# Mutational analysis of a nanobody designed against a CHAP domain-containing protein

The target is a CHAP domain-containing protein from a Flavobacteriales bacterium.

Target sequence: MAWSATDAVKHAEDNAFATSQKKCAGYVKKALVAGGLAAIDCVHARSCGGGLEAQGFTMVMDQNTDTGTYEKGDVVVIESFADPDGEGKLKGSASGHMAIWNGSIWISDFKQSKDVYPGAGYRMAKPAYKVYRNSGK

Starting nanobody, numbered sequentially along the chain: QVQLAETGGGLVQPGGARTLSCAASESTLTIIYMGWYRQAPGKPRELVAEITADGDLYYGDSLKGRFTISRDNAANTVNLQMNNLAPEDTALYYCNAAYSLGGRSVEYWGQGTQVTVSS

Computed backbone of the complex, before any changes:
């Protein structure tokens, strides 16, 4: 079956929660399967880039080259980071983060309201990320 | 710079057990996670087990509950207890750790220790 960003995004939209469930990679992986791709084998979001590439994605921008302009079906993979405030009030993430672009927002296990970074800890730490795209090739 | 030293590899019979240990050198960087990957010839490297700074545990899907990761209270050493070993567990086992440097993670790997399961 050919890649369908529309089907992947619809799955992500239909299954997203109001708030994070800390299960972003699993939700995005299921959306990709709904879009016609084989399941990718990664436990942590931070580790899924190779599986995305095996399924026809290529890296199109990173944190240094990101213009804020994405295509429906783009997937971001964000690296891990430690608690950024030194006092533990904002939590880091060992798993990193993964989300799919629906044309307007990033969606993981929840709908993100601000930007590629899903929460305040991410926005303080600004961990590295890559945006991947599958043009159907 | 952090160095990771693996010990405990070797030859083991099917059904046997083995403990791998990884000692990390001291560092002023803040730990994010520490754990084990493995790679068999011709296969991609895969997660075996990980413990995060907060104590959360993650295991690769193929292990079927046979492996257990633990951390020494000093937090510089992790151990992997492997039980009921089978030929498909034959691989080079790598210690892996990530530390925070500013807003970036810096990842370190050991040289690997071979575990070989044969009758």
């Amino acid at each position: 079956m050919a890649w369908s960003a529309t089907d992947a995004v619809k799955h992500a939209e239909d299954n997203a929660f109001a708030t994070s469930q800390k299960k972003c990679a699993g939700y995005v992986k299921k959306a990709l399967v709904a879009g016609g791709l084989a399941a990718i084998d990664c436990v942590h979001a931070r580790s899924c880039g190779g599986g995305l590439e095996a399924q026809g994605f290529t890296m199109v921008m990173d944190q240094n080259t990101d213009t804020g302009t994405y295509e429906k079906g783009d997937v971001v993979v964000i690296e891990s980071f430690a608690d950024p405030d030194g006092e533990g009030k904002l939590k880091g993430s060992a798993s990193g983060h993964m989300a799919i672009w629906n044309g307007s927002i990033w969606i993981s296990d929840f709908k993100q309201s601000k930007d590629v970074y899903p929460g305040a800890g991410y926005r303080m730490a600004k961990p590295a990320y890559k945006v991947y795209r599958n043009s159907g090739k | 710079q952090v160095q990771l030293a693996e010990t405990g590899g070797g030859l083991v019979q099917p059904g046997g057990a083995r403990t791998l240990s990884c000692a990390a050198s001291e560092s002023t960087l803040t730990i994010i996670y520490m754990g084990w990957y493995r790679q068999a010839p011709g296969k991609p490297r895969e997660l075996v087990a990980e413990i995060t700074a907060d104590g959360d545990l993650y295991y690769g899907d193929s292990l079927k509950g046979r492996f257990t990761i633990s951390r020494d209270n000093a937090a510089n050493t992790v151990n992997l207890q492997m039980n009921n070993l089978a030929p498909e567990d034959t691989a080079l086992y790598y210690c892996n750790a990530a530390y925070s440097l500013g807003g970036r993670s810096v990842e370190y790997w050991g040289q690997g220790t071979q575990v070989t399961v044969s009758s």

All structures and outcomes described here are computational predictions, not laboratory measurements.

## 1. Ile32Leu/Ser100Asp

The nanobody's Ile32, in CDR1, lies against target Ser80, Phe81, Ala82 and Ala94, while its Ser100, in CDR3, grazes target Ala82. With Ile32Leu/Ser100Asp, computed binding goes down sharply. The complex can no longer be modelled reliably, and either mutation could be responsible. The starting sequence remains the template, the best design so far, on which each step builds.

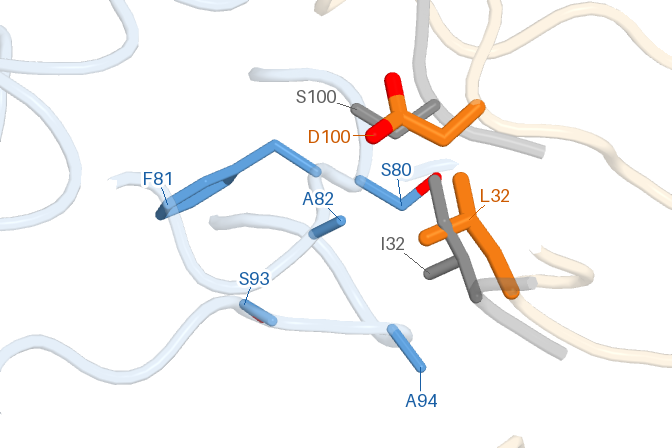
Ile32Leu/Ser100Asp near target Ser80, Phe81, Ala82 and Ala94, with old side chains in gray, new ones in orange and target residues in blue. Each close-up shows one of several predicted models, with close polar atoms joined by dashes; a bond that most other predictions lack is treated as absent in the text.

## 2. Tyr59Leu

Tyr59 in CDR2 makes only glancing contact with target Val43. Replacing it with leucine leaves predicted affinity about the same. Leu59 has no stable partner, although binder Ser105 gains a hydrogen bond to target Ser80. The position appears peripheral, and the mutation is not kept.

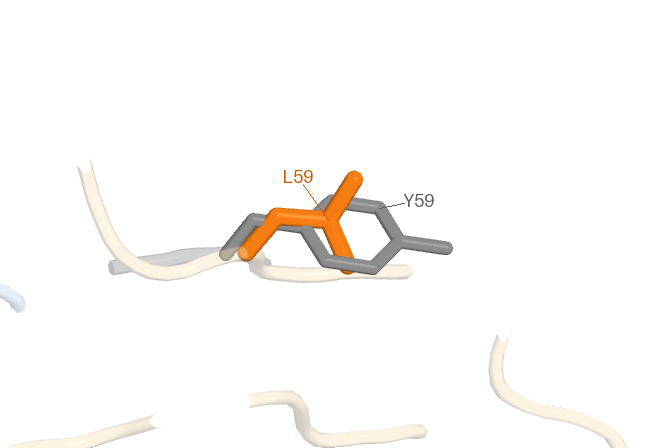
Tyr59Leu, with no target residue near enough to be drawn.

## 3. Tyr58Phe/Arg104Tyr

Tyr58 in CDR2 rests on target Val43 and His44, and Arg104 in CDR3 brushes target Gln63, Asn64 and Ala128. Predicted affinity decreases when both are mutated, so the template stands. Phe58 keeps the same partners and Tyr104 settles against Ala128, which leaves the decline unexplained by the contacts.

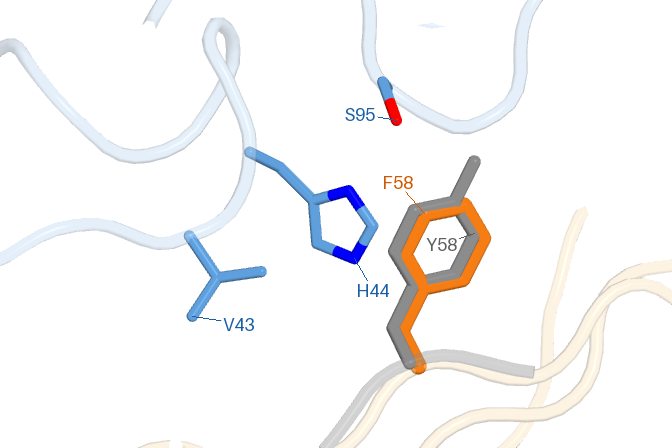
Tyr58Phe beside target Val43, His44 and Ser95.

## 4. Ser105Glu

Ser105 in CDR3 lightly touches target Glu79 and Ser80. Glutamate here brings a large decrease in predicted affinity and is discarded. No dependable binding geometry emerges, perhaps because the longer, negatively charged side chain is crowded by this loop and repelled by Glu79.

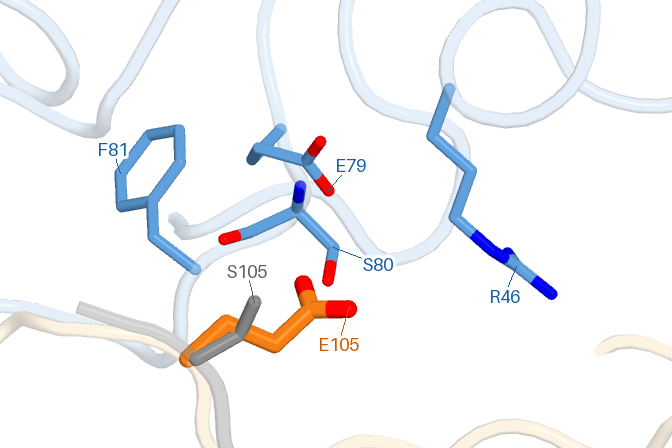
Ser105Glu laid onto the template's pose, near target Arg46, Glu79, Ser80 and Phe81.

## 5. Asp54Trp/Arg104His

This step replaces two residues with marginal contacts: Asp54 in CDR2, near target Lys91, and Arg104, near target Gln63, Asn64 and Ala128. Computed binding goes up, and the double mutant becomes the template.

Trp54 spreads across target Ala82, Asp83, Gly92, Ser93 and Ala94 and hydrogen-bonds to Asp83. His104 only skims target Lys126 and Ala128, while binder Ser105 gains a hydrogen bond to target Glu79. A broad indole ring plausibly suits these small loop residues, which leave their backbone accessible, but the contributions of the two mutations cannot be separated.

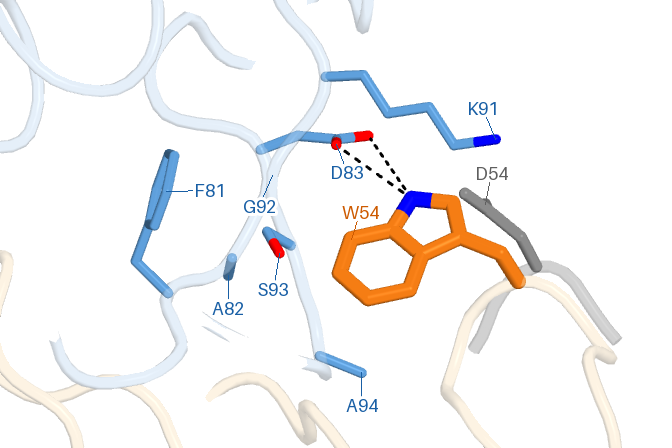
Asp54Trp among target Ala82, Asp83, Lys91, Gly92, Ser93 and Ala94.

## 6. Thr52Lys

Thr52 in CDR2 sits against target Ala94. When it becomes lysine, computed binding goes down steeply, and threonine is retained. The variant has no reliable placement on the target. A long cationic chain may not fit here, particularly with target Arg46 nearby.

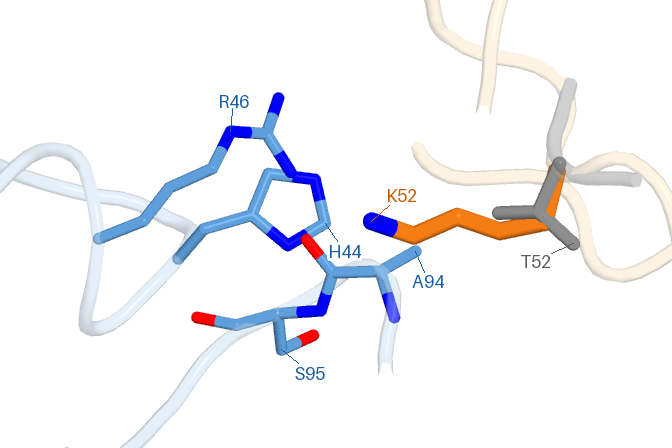
Thr52Lys superimposed on the template's pose, with target His44, Arg46 and Ala94.

## 7. Tyr58Trp

In the current template, binder Tyr58 packs against target His44 alone. Predicted affinity increases with tryptophan, which is carried forward. Trp58 covers both Val43 and His44 of the target, suggesting that the larger ring buries more of this patch.

Contacts shift elsewhere too. Binder Gly103 gains a backbone-to-backbone hydrogen bond with target Ala128, against which binder His104 now packs. The bond from binder Ser105 to target Glu79 becomes a backbone one, and binder Glu50 loses its packing against target His44.

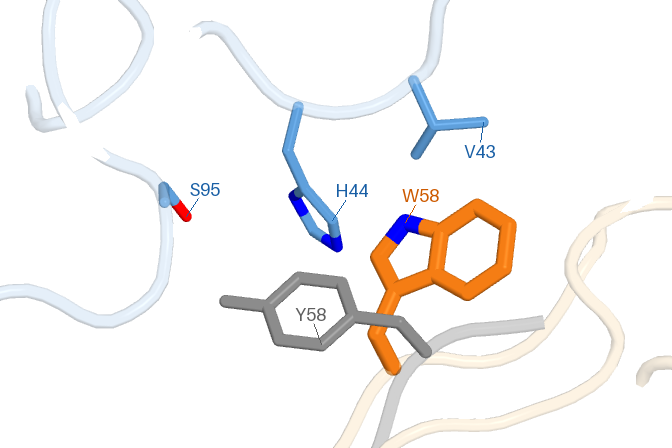
Tyr58Trp next to target Val43, His44 and Ser95.

## 8. Tyr33Phe

Tyr33 in CDR1 lies against target Arg46 and Ala94 and hydrogen-bonds to Arg46. Without its hydroxyl, computed binding is essentially unchanged, and the template keeps tyrosine.

Phe33 preserves the packing but not the hydrogen bond. Binder Glu107 gains a salt bridge to Arg46, and binder His104 a hydrogen bond to target Glu79. Meanwhile, binder Ile32 and Thr52 lose their packing on Ala94, and Trp54 loses its bond to target Asp83. The ring seems to matter more than the hydroxyl, although the new contacts may mask a cost.

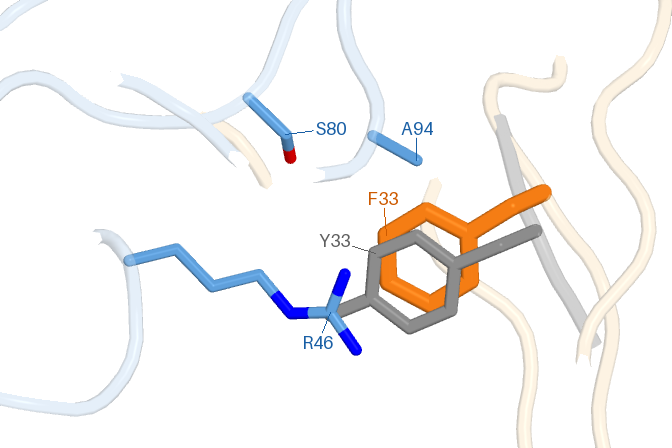
Tyr33Phe with target Arg46, Ser80 and Ala94.

## 9. Ile32Lys

Lysine replaces binder Ile32, which nestles among target Ser80, Phe81, Ala82 and Ala94. Predicted affinity decreases greatly, and the mutation is dropped. No credible complex is obtained, probably because this largely nonpolar site accommodates neither the length nor the charge of lysine.

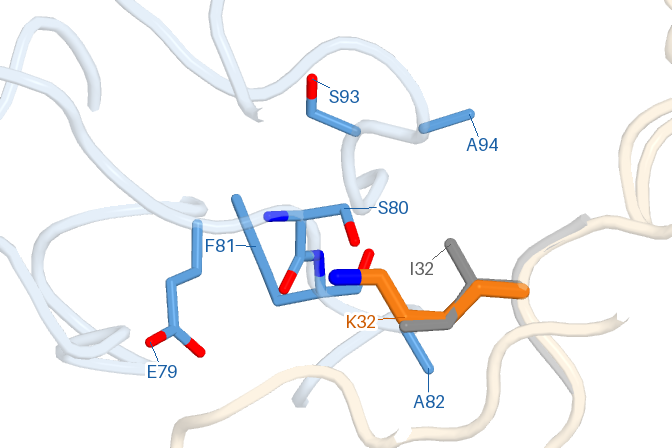
Ile32Lys laid onto the template's pose, near target Ser80, Phe81, Ala82 and Ala94.

## 10. Glu50Tyr/Gly103Val

Glu50 in CDR2 hydrogen-bonds to target His44 and forms a salt bridge with target Arg46. Gly103 in CDR3 pairs its backbone with that of target Ala128. Computed binding goes down with the two mutations, and neither is kept.

Tyr50 packs against target His44 and Ala94 but makes neither polar interaction. Val103 retains the backbone bond and adds packing on target Pro127 and Ala128. Binder Asp56 and His104 gain polar contacts with target Lys91 and Glu79, respectively, while binder Ile32, Thr52 and Trp54 lose the same contacts as in step 8. The missing Arg46 salt bridge is a plausible cause, though this step does not isolate it.

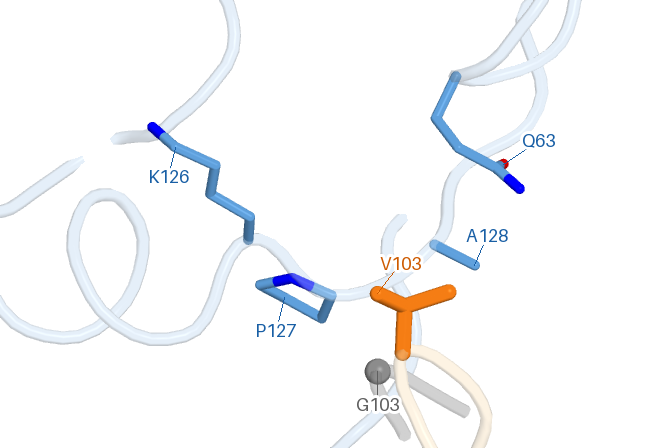
Gly103Val beside target Gln63, Lys126, Pro127 and Ala128.

## 11. Tyr33Arg

Binder Tyr33, whose ring contacts target Arg46 and Ala94, now becomes arginine. The decrease in predicted affinity is large, and the template is unchanged. The binding mode becomes uncertain. Since phenylalanine is tolerated, the likely problem is the loss of the ring, the placement of a positive charge beside Arg46, or both.

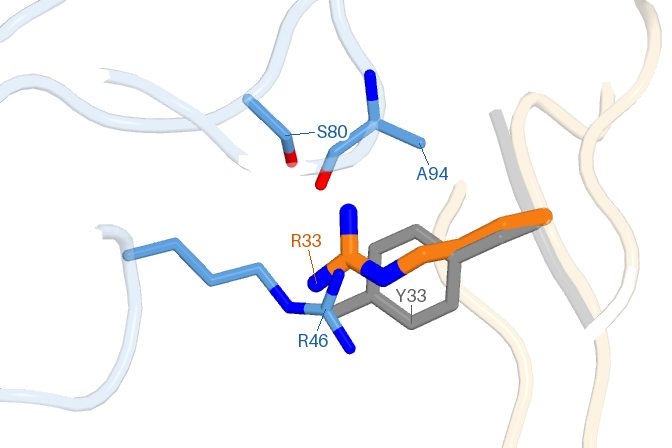
Tyr33Arg superimposed on the template's pose, with target Arg46, Ser80 and Ala94.

## 12. Ser100Glu/Ser105Ile

Binder Ser100 just reaches target Ala82, whereas binder Ser105 makes a backbone hydrogen bond to target Glu79 and a further hydrogen bond to target Ser80. On replacing both serines, computed binding goes down sharply, so both are retained.

Glu100 packs against Ala82 and Ile105 against Ser80, but the two hydrogen bonds disappear, as does the one between binder Gly103 and target Ala128. Binder Thr30 and Ile32 lose packing on Ala82 and Ser80, respectively, while Glu50 regains it on target His44. The new packing apparently cannot replace the polar anchoring of CDR3, though each mutation's share is unknown.

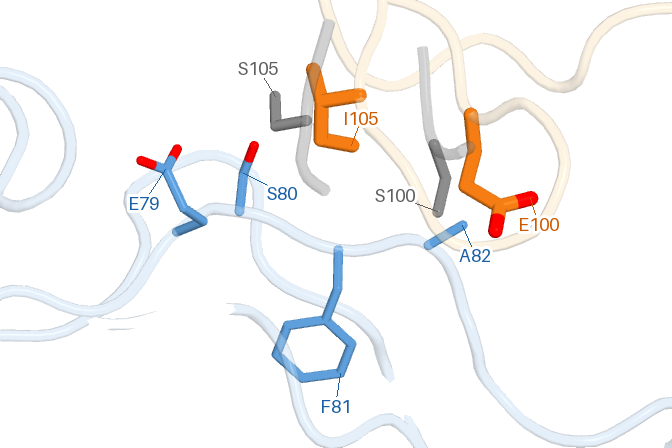
Ser100Glu/Ser105Ile along target Glu79, Ser80, Phe81 and Ala82.

## 13. Ile31Pro/Trp58Tyr

Ile31 in CDR1 grazes target Ala82, and binder Trp58 covers target Val43 and His44. With proline at the first position and tyrosine restored at the second, predicted affinity decreases, and the pair is rejected.

Pro31 makes no persistent contact, and Tyr58 reaches only His44. Binder Thr30 and Trp54 lose packing on Ala82, although binder Glu50 and Ser105 gain it on target His44 and Glu79. The result agrees with the preference for tryptophan in step 7, but proline may also contribute.

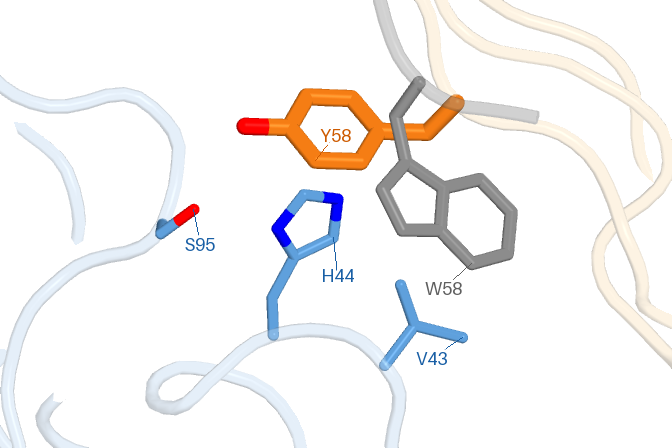
Trp58Tyr near target Val43, His44 and Ser95.

## 14. Glu50Gln

This mutation preserves the approximate shape of binder Glu50, the partner of target His44 and Arg46, while removing its charge. Computed binding goes down by a wide margin, and glutamate stays.

Gln50 hydrogen-bonds to Arg46, but the salt bridge and the bond to His44 are gone. Binder Ile32, Thr52, Trp54 and His104 change contacts as in step 8, where there is no net penalty. This points to the carboxylate's own interactions as the important loss.

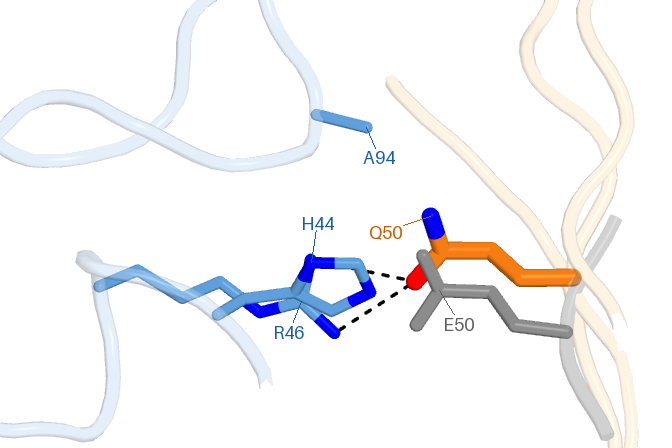
Glu50Gln with target His44, Arg46 and Ala94.

## 15. Gly103Arg

Binder Gly103 engages the target only through its backbone hydrogen bond with Ala128. Arginine increases predicted affinity and joins the template.

Arg103 keeps that bond, lies along target Gln63, Lys126 and Pro127, and hydrogen-bonds to target Tyr117 and the backbone of Lys126. A long side chain with hydrogen-bond donors at its tip probably exploits surface that glycine leaves unused. Binder His104 also gains a hydrogen bond to target Glu79.

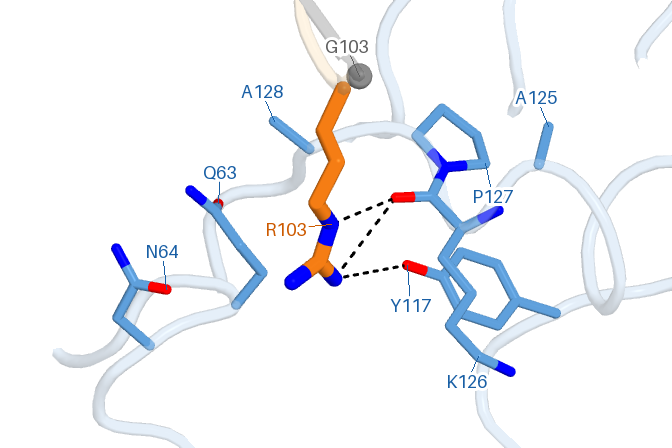
Gly103Arg among target Gln63, Tyr117, Lys126, Pro127 and Ala128.

## 16. Trp58Ala

Alanine removes the ring with which binder Trp58 covers target Val43 and His44. Computed binding goes down, and tryptophan is kept. Ala58 scarcely reaches His44, supporting the inference that this position rewards a large contact area.

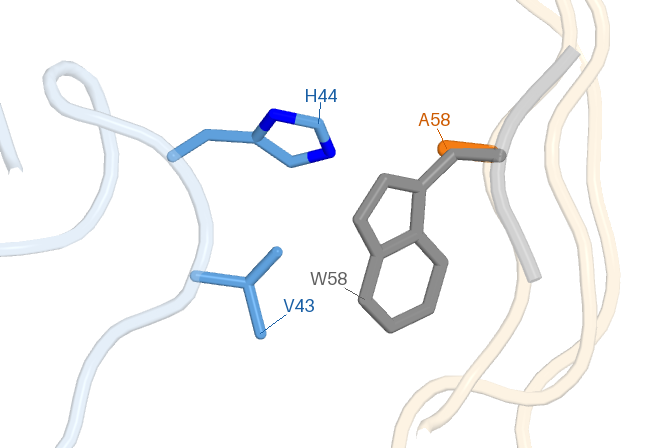
Trp58Ala beside target Val43 and His44.

## 17. Ile32Tyr

An aromatic side chain takes the place of binder Ile32 against target Ser80, Phe81, Ala82 and Ala94. Predicted affinity decreases steeply, leaving the template as it is. No trustworthy arrangement of the complex is found. Together with the lysine variant and, less directly, the leucine double mutant, this suggests a site closely matched to the shape of isoleucine.

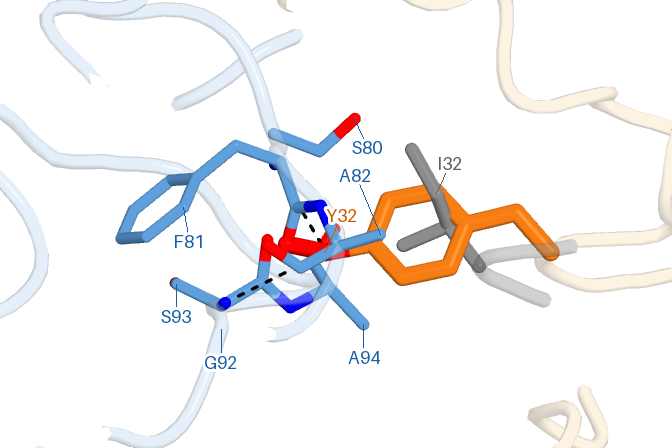
Ile32Tyr near target Ser80, Phe81, Ala82 and Ala94.

## 18. Arg103Gln

Binder Arg103 contacts target Gln63, Tyr117, Lys126, Pro127 and Ala128. With glutamine, computed binding holds roughly level, and the template keeps arginine. Gln103 retains the hydrogen bonds to the backbones of Lys126 and Ala128 and packs against Pro127 and Ala128. The positive charge and the contacts with Gln63 and Tyr117 therefore appear dispensable.

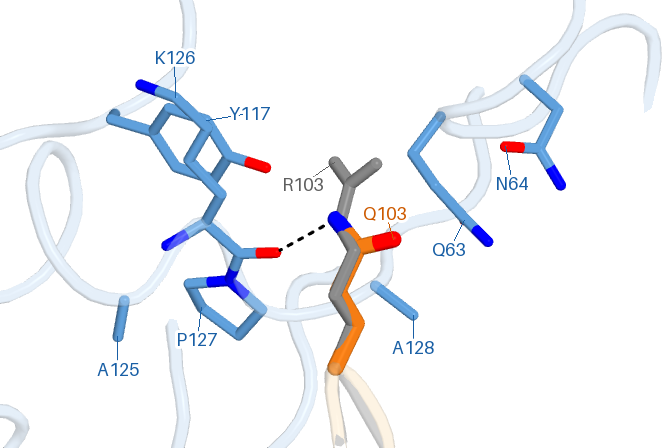
Arg103Gln with target Gln63, Tyr117, Lys126, Pro127 and Ala128.

## Final design and the target's preferences

The best design is that of step 15, Asp54Trp/Tyr58Trp/Gly103Arg/Arg104His. Its predicted affinity is far above that of the starting nanobody, and its interface is modelled with confidence.

Final sequence: QVQLAETGGGLVQPGGARTLSCAASESTLTIIYMGWYRQAPGKPRELVAEITAWGDLWYGDSLKGRFTISRDNAANTVNLQMNNLAPEDTALYYCNAAYSLGRHSVEYWGQGTQVTVSS

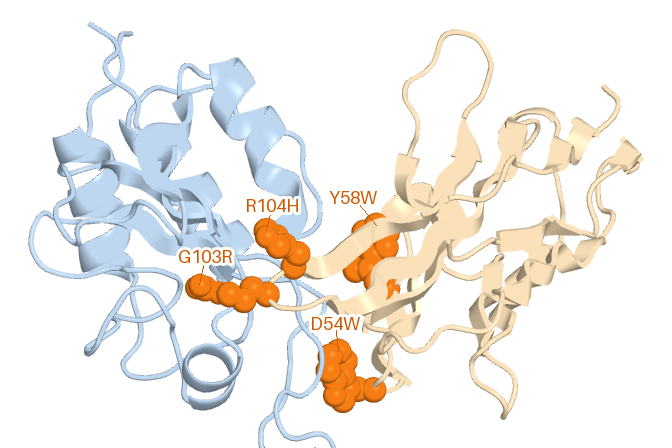
The whole final complex, with the target in pale blue, the binder in pale orange and the side chains that differ from the start as orange spheres.

The predictions favor a binder that meets target Arg46 with a carboxylate at position 50, which also bonds to target His44, and with an aromatic ring, tyrosine or phenylalanine, at position 33. Nearby they favor compact, branched side chains: Ile32 against target Ser80 to Ala82 and Ala94, and Thr52 against Ala94.

Around this core, larger side chains appear useful. Binder Trp58 covers target Val43 and His44, with framework Leu47 also on Val43. Binder Trp54, introduced only together with His104, spans the target loop segments around Asp83 and Gly92. In CDR3, the predictions favor a long hydrogen-bond donor at position 103, arginine or glutamine, facing the backbone of target Lys126, and a small polar residue at 105 beside target Glu79 and Ser80.

They disfavor neutralizing binder Glu50, placing positively charged residues at 32, 33 or 52, enlarging Ile32, shrinking Trp58, or putting glutamate at 105.